# Editing a nanobody against a cyanovirin-N domain-containing protein

The site on this Aspergillaceae cyanovirin-N domain-containing protein posed a mixed chemical problem. Its strands displayed aromatic rings beside charged side chains, so a binder had to cover nonpolar surface while accommodating the polar groups around it. All structures and outcomes described here were computed, and none was measured.

Target sequence: MNATNGLYIEQHPCDTYLVGFCQRREGGWNKSKLRLDSCLGDNGGRFEWGGTEFTEQASNIKFNPEEGAGRNPILRADLRDSAGNYLRNRDVNLAERINNYDGDLQFHW

Starting nanobody sequence: EVQLVESGGGLVKPGGSLRLSCAASGFTLPIDFMAWFRQAPGKEREFVSAIYGETIRLYADSVKGRFTISRDNAKNSLYLQMNSLRAEDTAVYYCAADTIDDSSDYRVDDMVYWGQGTLVTVSS

In silico complex, binder last:
């Protein structure tokens, strides 16, 4: 995520938010908060971009803001499949479809 | 009454160091955000650095790697260690604070409480 610092998640019973401090194009910083359930779903135990409401199908939600050599923001959770079983340690790189747009975290295809 | 009082400004040669301090008093709510801004003569006030909570630190690109922000919550104090100072760092430095506990979006530049400033001059 370009010009973004201090990424973390806020968890609520049915909502997971990505929070970050995003630099604006002209300078300065915003604290920006994006509801991940607005752009992420659970498709058979896998995170799905463009789906919704993954949090209700998830347990053990974890987040690493800088994982691996690429320092990628990785969201992890156990996700319920179509049979109701939890598949463990499913992950998604939030930088695939989320970026800083002039100080705001936004989902983009 | 809420007060932010800066200290530690002065005259320093290029390549030198200074440490600024800001003492906060009169707050009845936890201080979520503390920040340093600066204003050079004839320029708009600009963001320098901020600390959110105890661990999230933000830096303007122009100072990253040279300045270090820290805070002491027990003393309600904010610090800015300025190393490798350059002439373009000459400015009045302001301490700013906000007690926002709402996690809604907001601009870091729109701080509610401001100090009176301390002058830093970097000159040969």
């Amino acid at each position: 995520m370009n010009a973004t610092n201090g990424l973390y998640i806020e968890q609520h019973p049915c909502d997971t938010y990505l929070v970050g401090f995003c630099q604006r194009r002209e300078g300065g910083w915003n604290k920006s908060k994006l509801r991940l359930d607005s752009c992420l779903g659970d498709n058979g135990g896998r995170f799905e971009w463009g789906g919704t409401e993954f949090t209700e199908q998830a347990s053990n939600i974890k987040f690493n803001p800088e994982e691996g050599a690429g320092r990628n923001p990785i969201l992890r959770a156990d996700l319920r499949d179509s049979a109701g079983n939890y598949l463990r340690n499913r992950d998604v790189n939030l930088a695939e479809r989320i970026n800083n747009y002039d100080g705001d975290l936004q989902f983009h295809w | 009454e809420v007060q932010l009082v800066e200290s530690g400004g002065g005259l320093v040669k290029p390549g030198g160091s200074l440490r600024l301090s800001c003492a906060a008093s009169g707050f009845t709510l936890p201080i979520d955000f503390m920040a340093w801004f600066r204003q050079a003569p004839g320029k708009e006030r600009e963001f320098v650095s901020a600390i959110y909570g105890e661990t999230i630190r933000l830096y303007a690109d122009s100072v990253k790697g040279r300045f270090t922000i820290s805070r002491d919550n027990a003393k309600n104090s904010l610090y800015l260690q300025m190393n490798s100072l350059r002439a373009e760092d000459t400015a009045v430095y302001y301490c700013a604070a906000d007690t926002i506990d709402d996690s809604s979006d907001y601009r870091v530049d729109d701080m509610v409480y401001w100090g009176q400033g301390t002058l830093v001059t970097v000159s040969s």

Residues were numbered sequentially along each chain, without an antibody numbering scheme. Initially, binder Phe33 in the CDR1 loop and Tyr52, Ile56 and Leu58 in CDR2 gathered around target Phe21. In CDR3, binder Tyr106 and Val108 formed backbone hydrogen bonds with target Lys31 and Trp29, respectively. Each round applied its edits to the best design so far.

## Round 1: Position 108

The variant with isoleucine in place of Val108 was predicted to bind about as well as the starting design, which was retained. Isoleucine kept the backbone bond and packing with target Trp29 and touched target Phe21 instead of Asn30, while binder Arg57 lost its hydrogen bond to target Asn5. The position apparently tolerated an extra carbon without benefit.

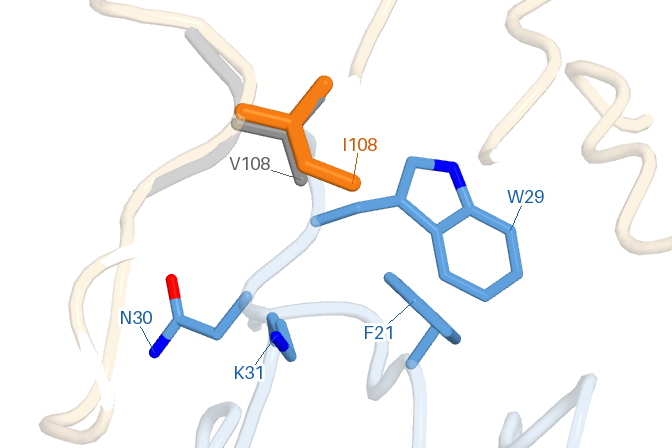
Isoleucine (orange) in place of binder Val108 (gray), with target Phe21, Trp29, Asn30 and Lys31 in blue. Only one of the repeated predictions is pictured each time, with dashes for its possible hydrogen bonds; some don't hold up in repeat predictions, and the text doesn't count them.

## Round 2: Positions 33, 52 and 106

With proline in place of Phe33, arginine in place of Tyr52 and aspartate in place of Tyr106, the nanobody was predicted to bind worse than the best design so far. The original rings had rested against target Phe21 or Lys31. Losing that aromatic cover was a plausible cause, but the variant could not be placed reliably on the target.

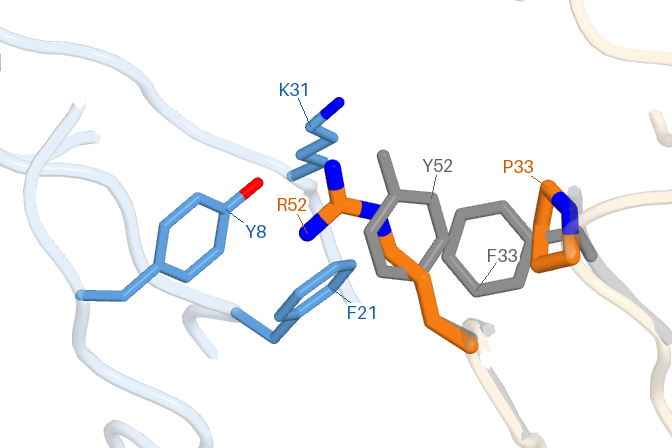
Arginine in place of binder Tyr52 and proline in place of Phe33, overlaid on the earlier pose, with target Tyr8, Phe21 and Lys31.

## Round 3: Positions 52 and 107

Histidine in place of Tyr52 and methionine in place of Arg107 destabilized the modelled complex. The tyrosine had contacted target Phe21 and hydrogen-bonded to target Lys31, while the arginine had lain against target Arg24 despite their shared charge. Any relief of that repulsion seemed insufficient, although the new binding geometry was uncertain.

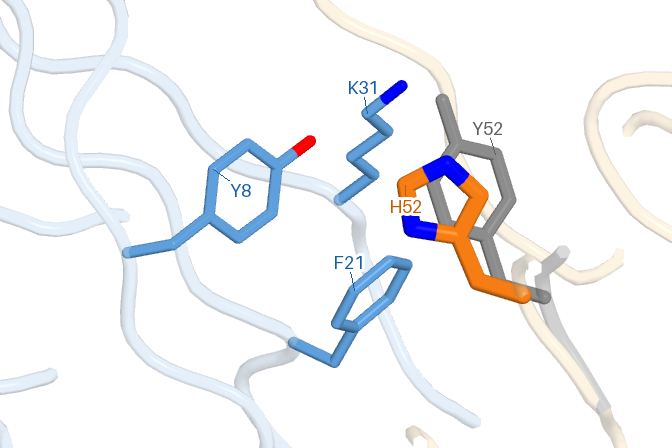
Histidine in place of binder Tyr52, with target Tyr8, Phe21 and Lys31.

## Round 4: Positions 53, 104 and 105

The variant with arginine in place of Gly53, glutamate in place of Ser104 and proline in place of Asp105 was a stronger predicted binder, and all three edits were carried forward. Binder Asp105 had touched target Ser32 and hydrogen-bonded to the backbone of target Lys33, but sat near the negative target Asp104. Proline only grazed target Lys31 and Ser32, and the other new residues made no lasting contact. Removing the repulsion or stiffening CDR3 may have helped, though no edit was isolated.

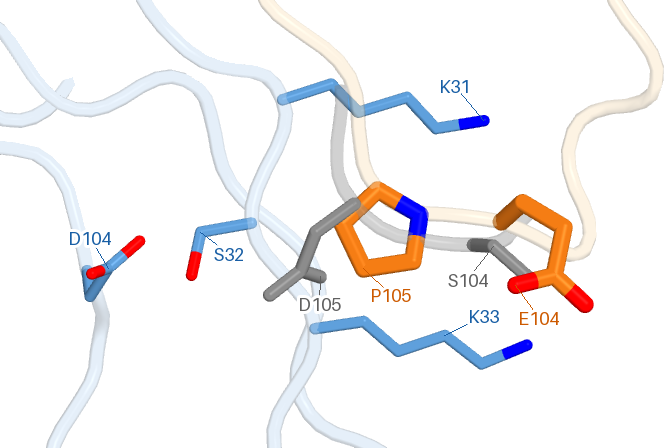
Proline in place of binder Asp105 and glutamate in place of Ser104, with target Lys31, Ser32, Lys33 and Asp104.

## Round 5: Positions 55, 56 and 103

Next to the best design so far, a variant with aspartate in place of Thr55, leucine in place of Ile56 and aspartate in place of Ser103 was expected to bind worse. Position 55 stayed off the target, and leucine traded contact with target Tyr8 for Asn5. Binder Asp103 gained a hydrogen bond to target Tyr8 and a salt bridge to target Lys31, but approached the like-charged target Glu10. These mixed changes did not single out a cause.

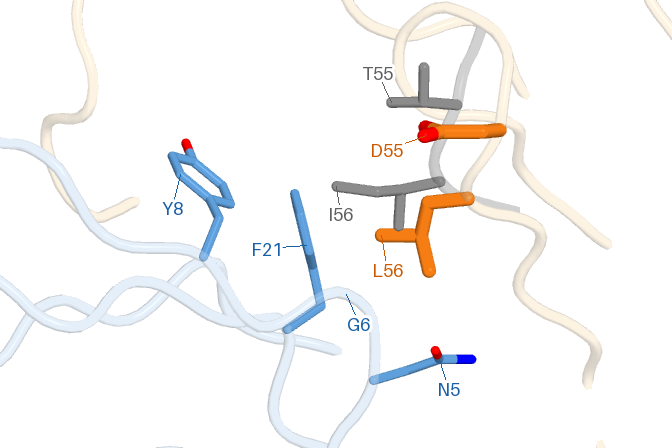
Leucine in place of binder Ile56 and aspartate in place of Thr55, with target Asn5, Gly6, Tyr8 and Phe21.

## Round 6: Positions 52 and 58

Leucine in place of Tyr52 and tyrosine in place of Leu58 greatly destabilized the predicted complex. Both original residues had contacted target Phe21, with Leu58 also reaching target Asn5 and Trp29. No dependable arrangement emerged for the variant, suggesting that side-chain shape at each position mattered more than overall composition.

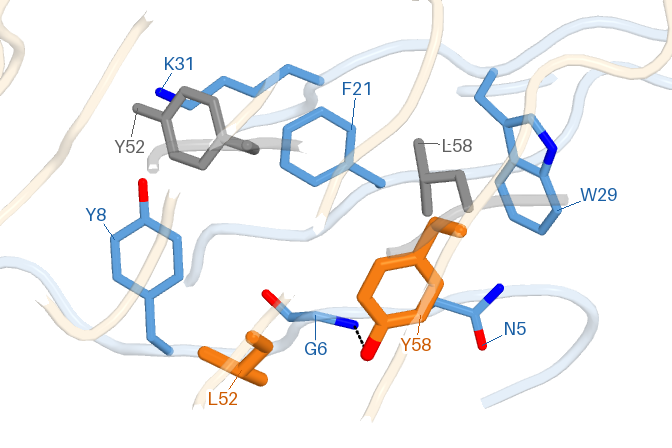
Tyrosine in place of binder Leu58 and leucine in place of Tyr52, with target Asn5, Phe21, Trp29 and Lys31.

## Round 7: Positions 107 and 108

The variant with glutamate in place of Arg107 and tryptophan in place of Val108 was a far weaker predicted binder. Glutamate might in principle have attracted target Arg24, but the new contacts could not be established. Valine had fitted against target Phe21 and Trp29, where a bulky indole may have disrupted the backbone pairing.

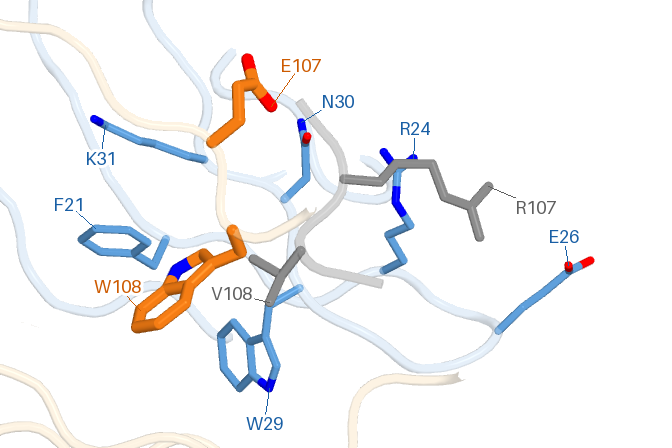
Tryptophan in place of binder Val108 and glutamate in place of Arg107, with target Phe21, Arg24, Glu26 and Trp29.

## Round 8: Position 33

With leucine in place of Phe33, the nanobody was predicted to bind better than the best design so far, and the edit was kept. Phenylalanine had touched target Phe21, whereas leucine made no persistent contact, and binder Ile56 lost its contact with target Tyr8. These losses did not explain the gain, although a smaller residue may have eased crowding.

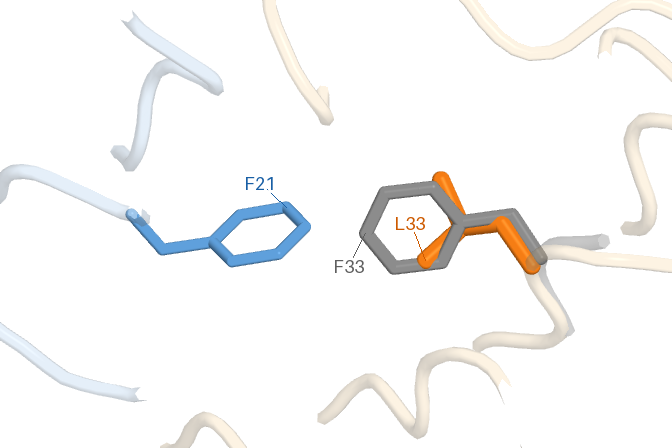
Leucine in place of binder Phe33, with target Phe21.

## Round 9: Positions 52 and 102

Tryptophan in place of both Tyr52 and Asp102 destabilized the computed complex. Binder Trp52 lay against target Phe21 and Lys31 but lacked the tyrosine's hydrogen bond. Binder Trp102 covered target Tyr8, Val19 and Lys31, where aspartate had only brushed the lysine. The added nonpolar surface may have been a poor exchange for polar groups near that charge.

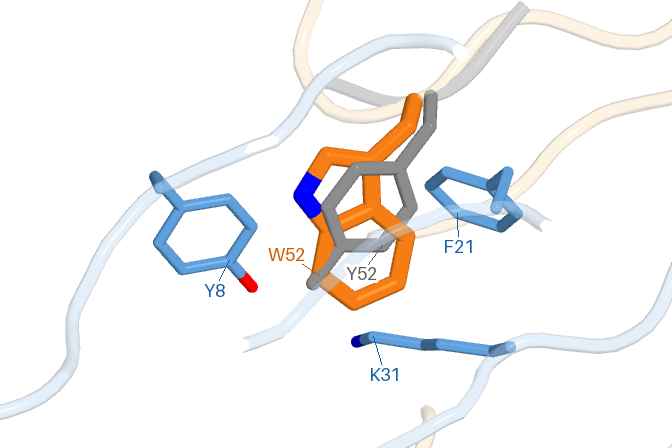
Tryptophan in place of binder Tyr52, with target Tyr8, Phe21 and Lys31.

## Round 10: Positions 32 and 103

The variant with threonine in place of Asp32 and aspartate in place of Ser103 was a far stronger predicted binder and became the best design so far. Binder position 32 had no stable contact before or after. Serine had hydrogen-bonded to target Glu10; aspartate instead bonded to target Tyr8 and lay against both residues, despite the glutamate's like charge.

Binder Glu104 also neared target Glu10 and gained a salt bridge to target Lys33. Binder Ile56 reached target Asn5, and binder Tyr52 lost its bond to target Lys31. The new polar network may have contributed, but neither edit was tested alone. Because Asp103 had also appeared in round 5, that earlier loss probably reflected its companion edits or the different background.

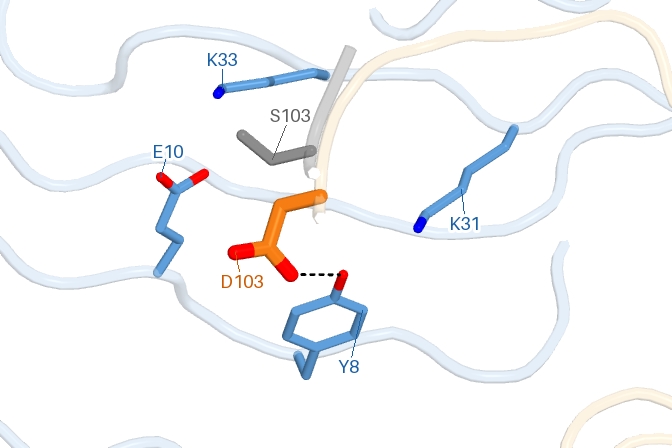
Aspartate in place of binder Ser103, with target Tyr8, Glu10, Lys31 and Lys33.

## Round 11: Positions 99, 103 and 112

With valine in place of Thr99, serine in place of Asp103 and lysine in place of Val112, predicted binding was worse than for the best design so far. Positions 99 and 112 remained outside the interface. Serine made a backbone hydrogen bond to target Lys33, but the bond to target Tyr8 and the salt bridge from binder Glu104 disappeared. This supported a role for Asp103 without proving it.

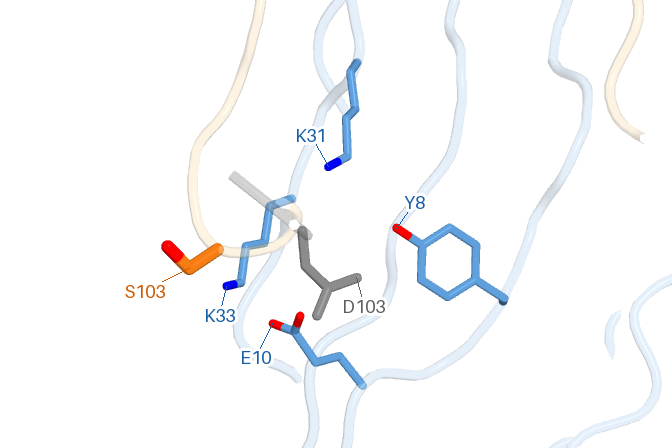
Serine in place of binder Asp103, with target Tyr8, Glu10, Lys31 and Lys33.

## Round 12: Positions 103 and 104

Glutamate in place of Asp103 and aspartate in place of Glu104 destabilized the modelled complex. The longer residue at 103 still touched target Tyr8 and Glu10 but lost the hydrogen bond, and the shorter one at 104 lost the salt bridge to target Lys33. Since net charge was unchanged, the reach of each acid appeared to matter.

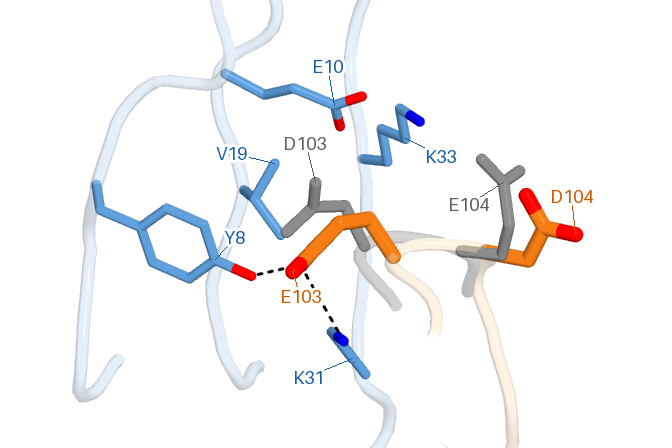
Glutamate in place of binder Asp103 and aspartate in place of Glu104, with target Tyr8, Glu10, Lys31 and Lys33.

## Round 13: Positions 57, 104 and 107

The variant with leucine in place of Arg57, tryptophan in place of Glu104 and aspartate in place of Arg107 was predicted to be a much weaker binder. Binder Arg57 had made a backbone hydrogen bond to target Asn5, Glu104 had paired with target Lys33, and Arg107 had sat near target Arg24. Tryptophan could not preserve a salt bridge, but without a reliable structure the cause remained unresolved.

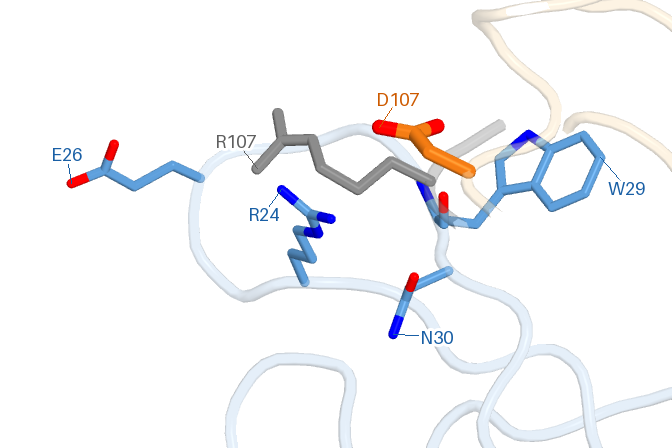
Aspartate in place of binder Arg107, with target Arg24, Glu26, Trp29 and Asn30.

## Round 14: Positions 52, 107 and 108

Next to the best design so far, a variant with arginine in place of Tyr52, glutamate in place of Arg107 and phenylalanine in place of Val108 was expected to bind far worse. Its placement was uncertain. Binder Tyr52 and Val108 had both contacted target Phe21, so lost packing or crowding was plausible. Once again, an acid at 107 offered no evident rescue, despite the nearby target Arg24.

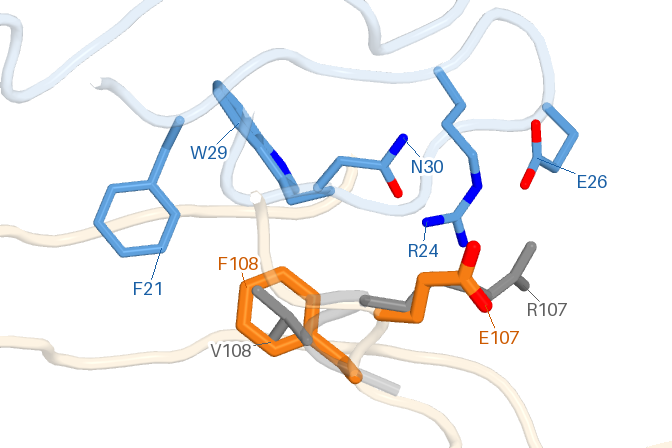
Phenylalanine in place of binder Val108 and glutamate in place of Arg107, overlaid on the earlier pose, with target Phe21, Arg24, Glu26 and Trp29.

## Round 15: Positions 59 and 102

Phenylalanine in place of Tyr59 and lysine in place of Asp102 destabilized the predicted complex. Position 59 kept its backbone hydrogen bond to target Trp29, whereas position 102 lost its own to target Lys31. Binder Asp103 also parted from target Tyr8. A positive charge near the target lysine may have displaced this stretch of CDR3.

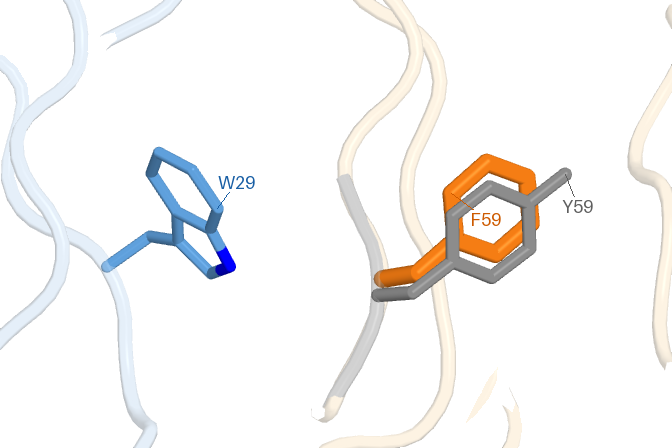
Phenylalanine in place of binder Tyr59, with target Trp29.

## Round 16: Position 102

The variant with glutamate in place of Asp102 was a weaker predicted binder. The backbone bond to target Lys31 survived and hydrogen bonds appeared elsewhere, but binder Ile56 and Asp103 lost their packing against target Asn5 and Tyr8, respectively. The extra length apparently disturbed the surrounding fit, even with the charge conserved.

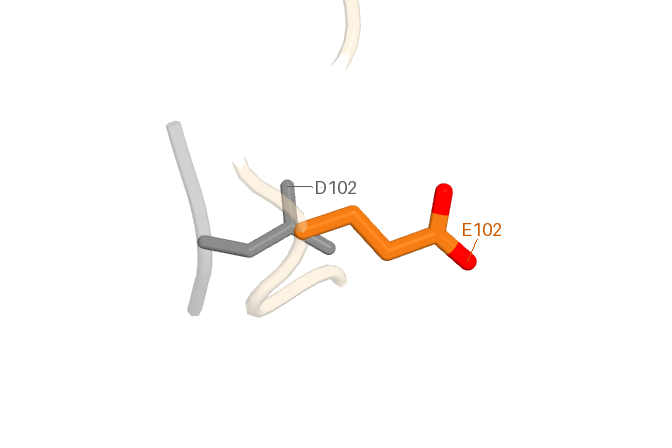
Glutamate in place of binder Asp102, with no target residue near enough to be drawn.

## Round 17: Positions 57 and 106

With leucine in place of Arg57 and tryptophan in place of Tyr106, the nanobody was predicted to bind far worse than the best design so far. The arginine had bonded to target Asn5, while the tyrosine had rested on target Phe21 and Lys31 and paired with the latter's backbone. Either edit could have disturbed these contacts, and the variant gave no trustworthy geometry to distinguish them.

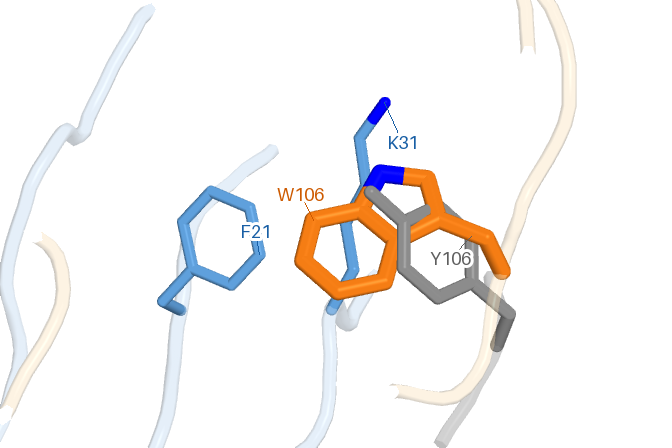
Tryptophan in place of binder Tyr106, overlaid on the earlier pose, with target Phe21 and Lys31.

## The final design and the target's preferences

The best design overall came from round 10 and carried Thr32, Leu33, Arg53, Asp103, Glu104 and Pro105. It was predicted to bind far better than the starting nanobody, through a confidently modelled interface.

Final nanobody sequence: EVQLVESGGGLVKPGGSLRLSCAASGFTLPITLMAWFRQAPGKEREFVSAIYRETIRLYADSVKGRFTISRDNAKNSLYLQMNSLRAEDTAVYYCAADTIDDDEPYRVDDMVYWGQGTLVTVSS

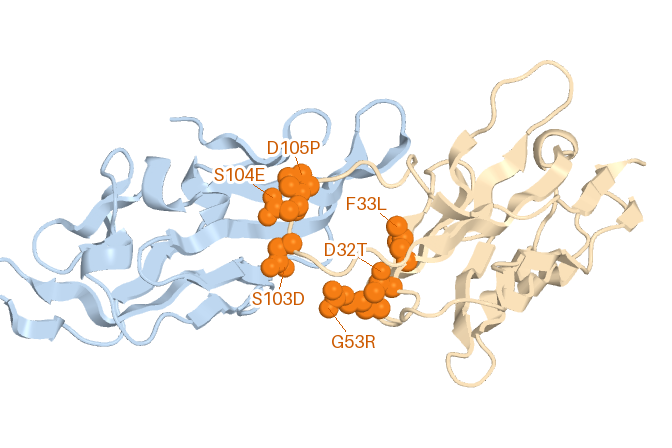
The final complex, with the target in pale blue, the binder in pale orange and side chains that differ from the start as orange spheres.

The predictions favored a closely fitted nonpolar cover over target Phe21 and Trp29, with aromatic residues at binder positions 47, 52 and 106 and aliphatic ones at 56, 58 and 108. Beside it, leucine was preferred to phenylalanine at 33. Backbone hydrogen bonds at binder positions 57, 59, 102, 106 and 108 tied the loops to target Asn5, Trp29 and Lys31.

Around this core, the predictions favored acids of particular lengths on the binder: Asp102 near target Lys31, Asp103 at target Tyr8 and Glu104 at target Lys33, followed by proline. Binder Asp61 and Asp109, never edited, engaged target Gln23 and Arg24, respectively.

The predictions disfavored variants that replaced binder Tyr52, Arg57, Asp102, Tyr106 or Arg107, or put an aromatic ring at 58 or 108. Apart from glutamate at 102, those edits were tested only in combinations, so their individual costs remained uncertain. Neither added bulk nor reversing an apparently repulsive charge was a dependable route to better predicted binding.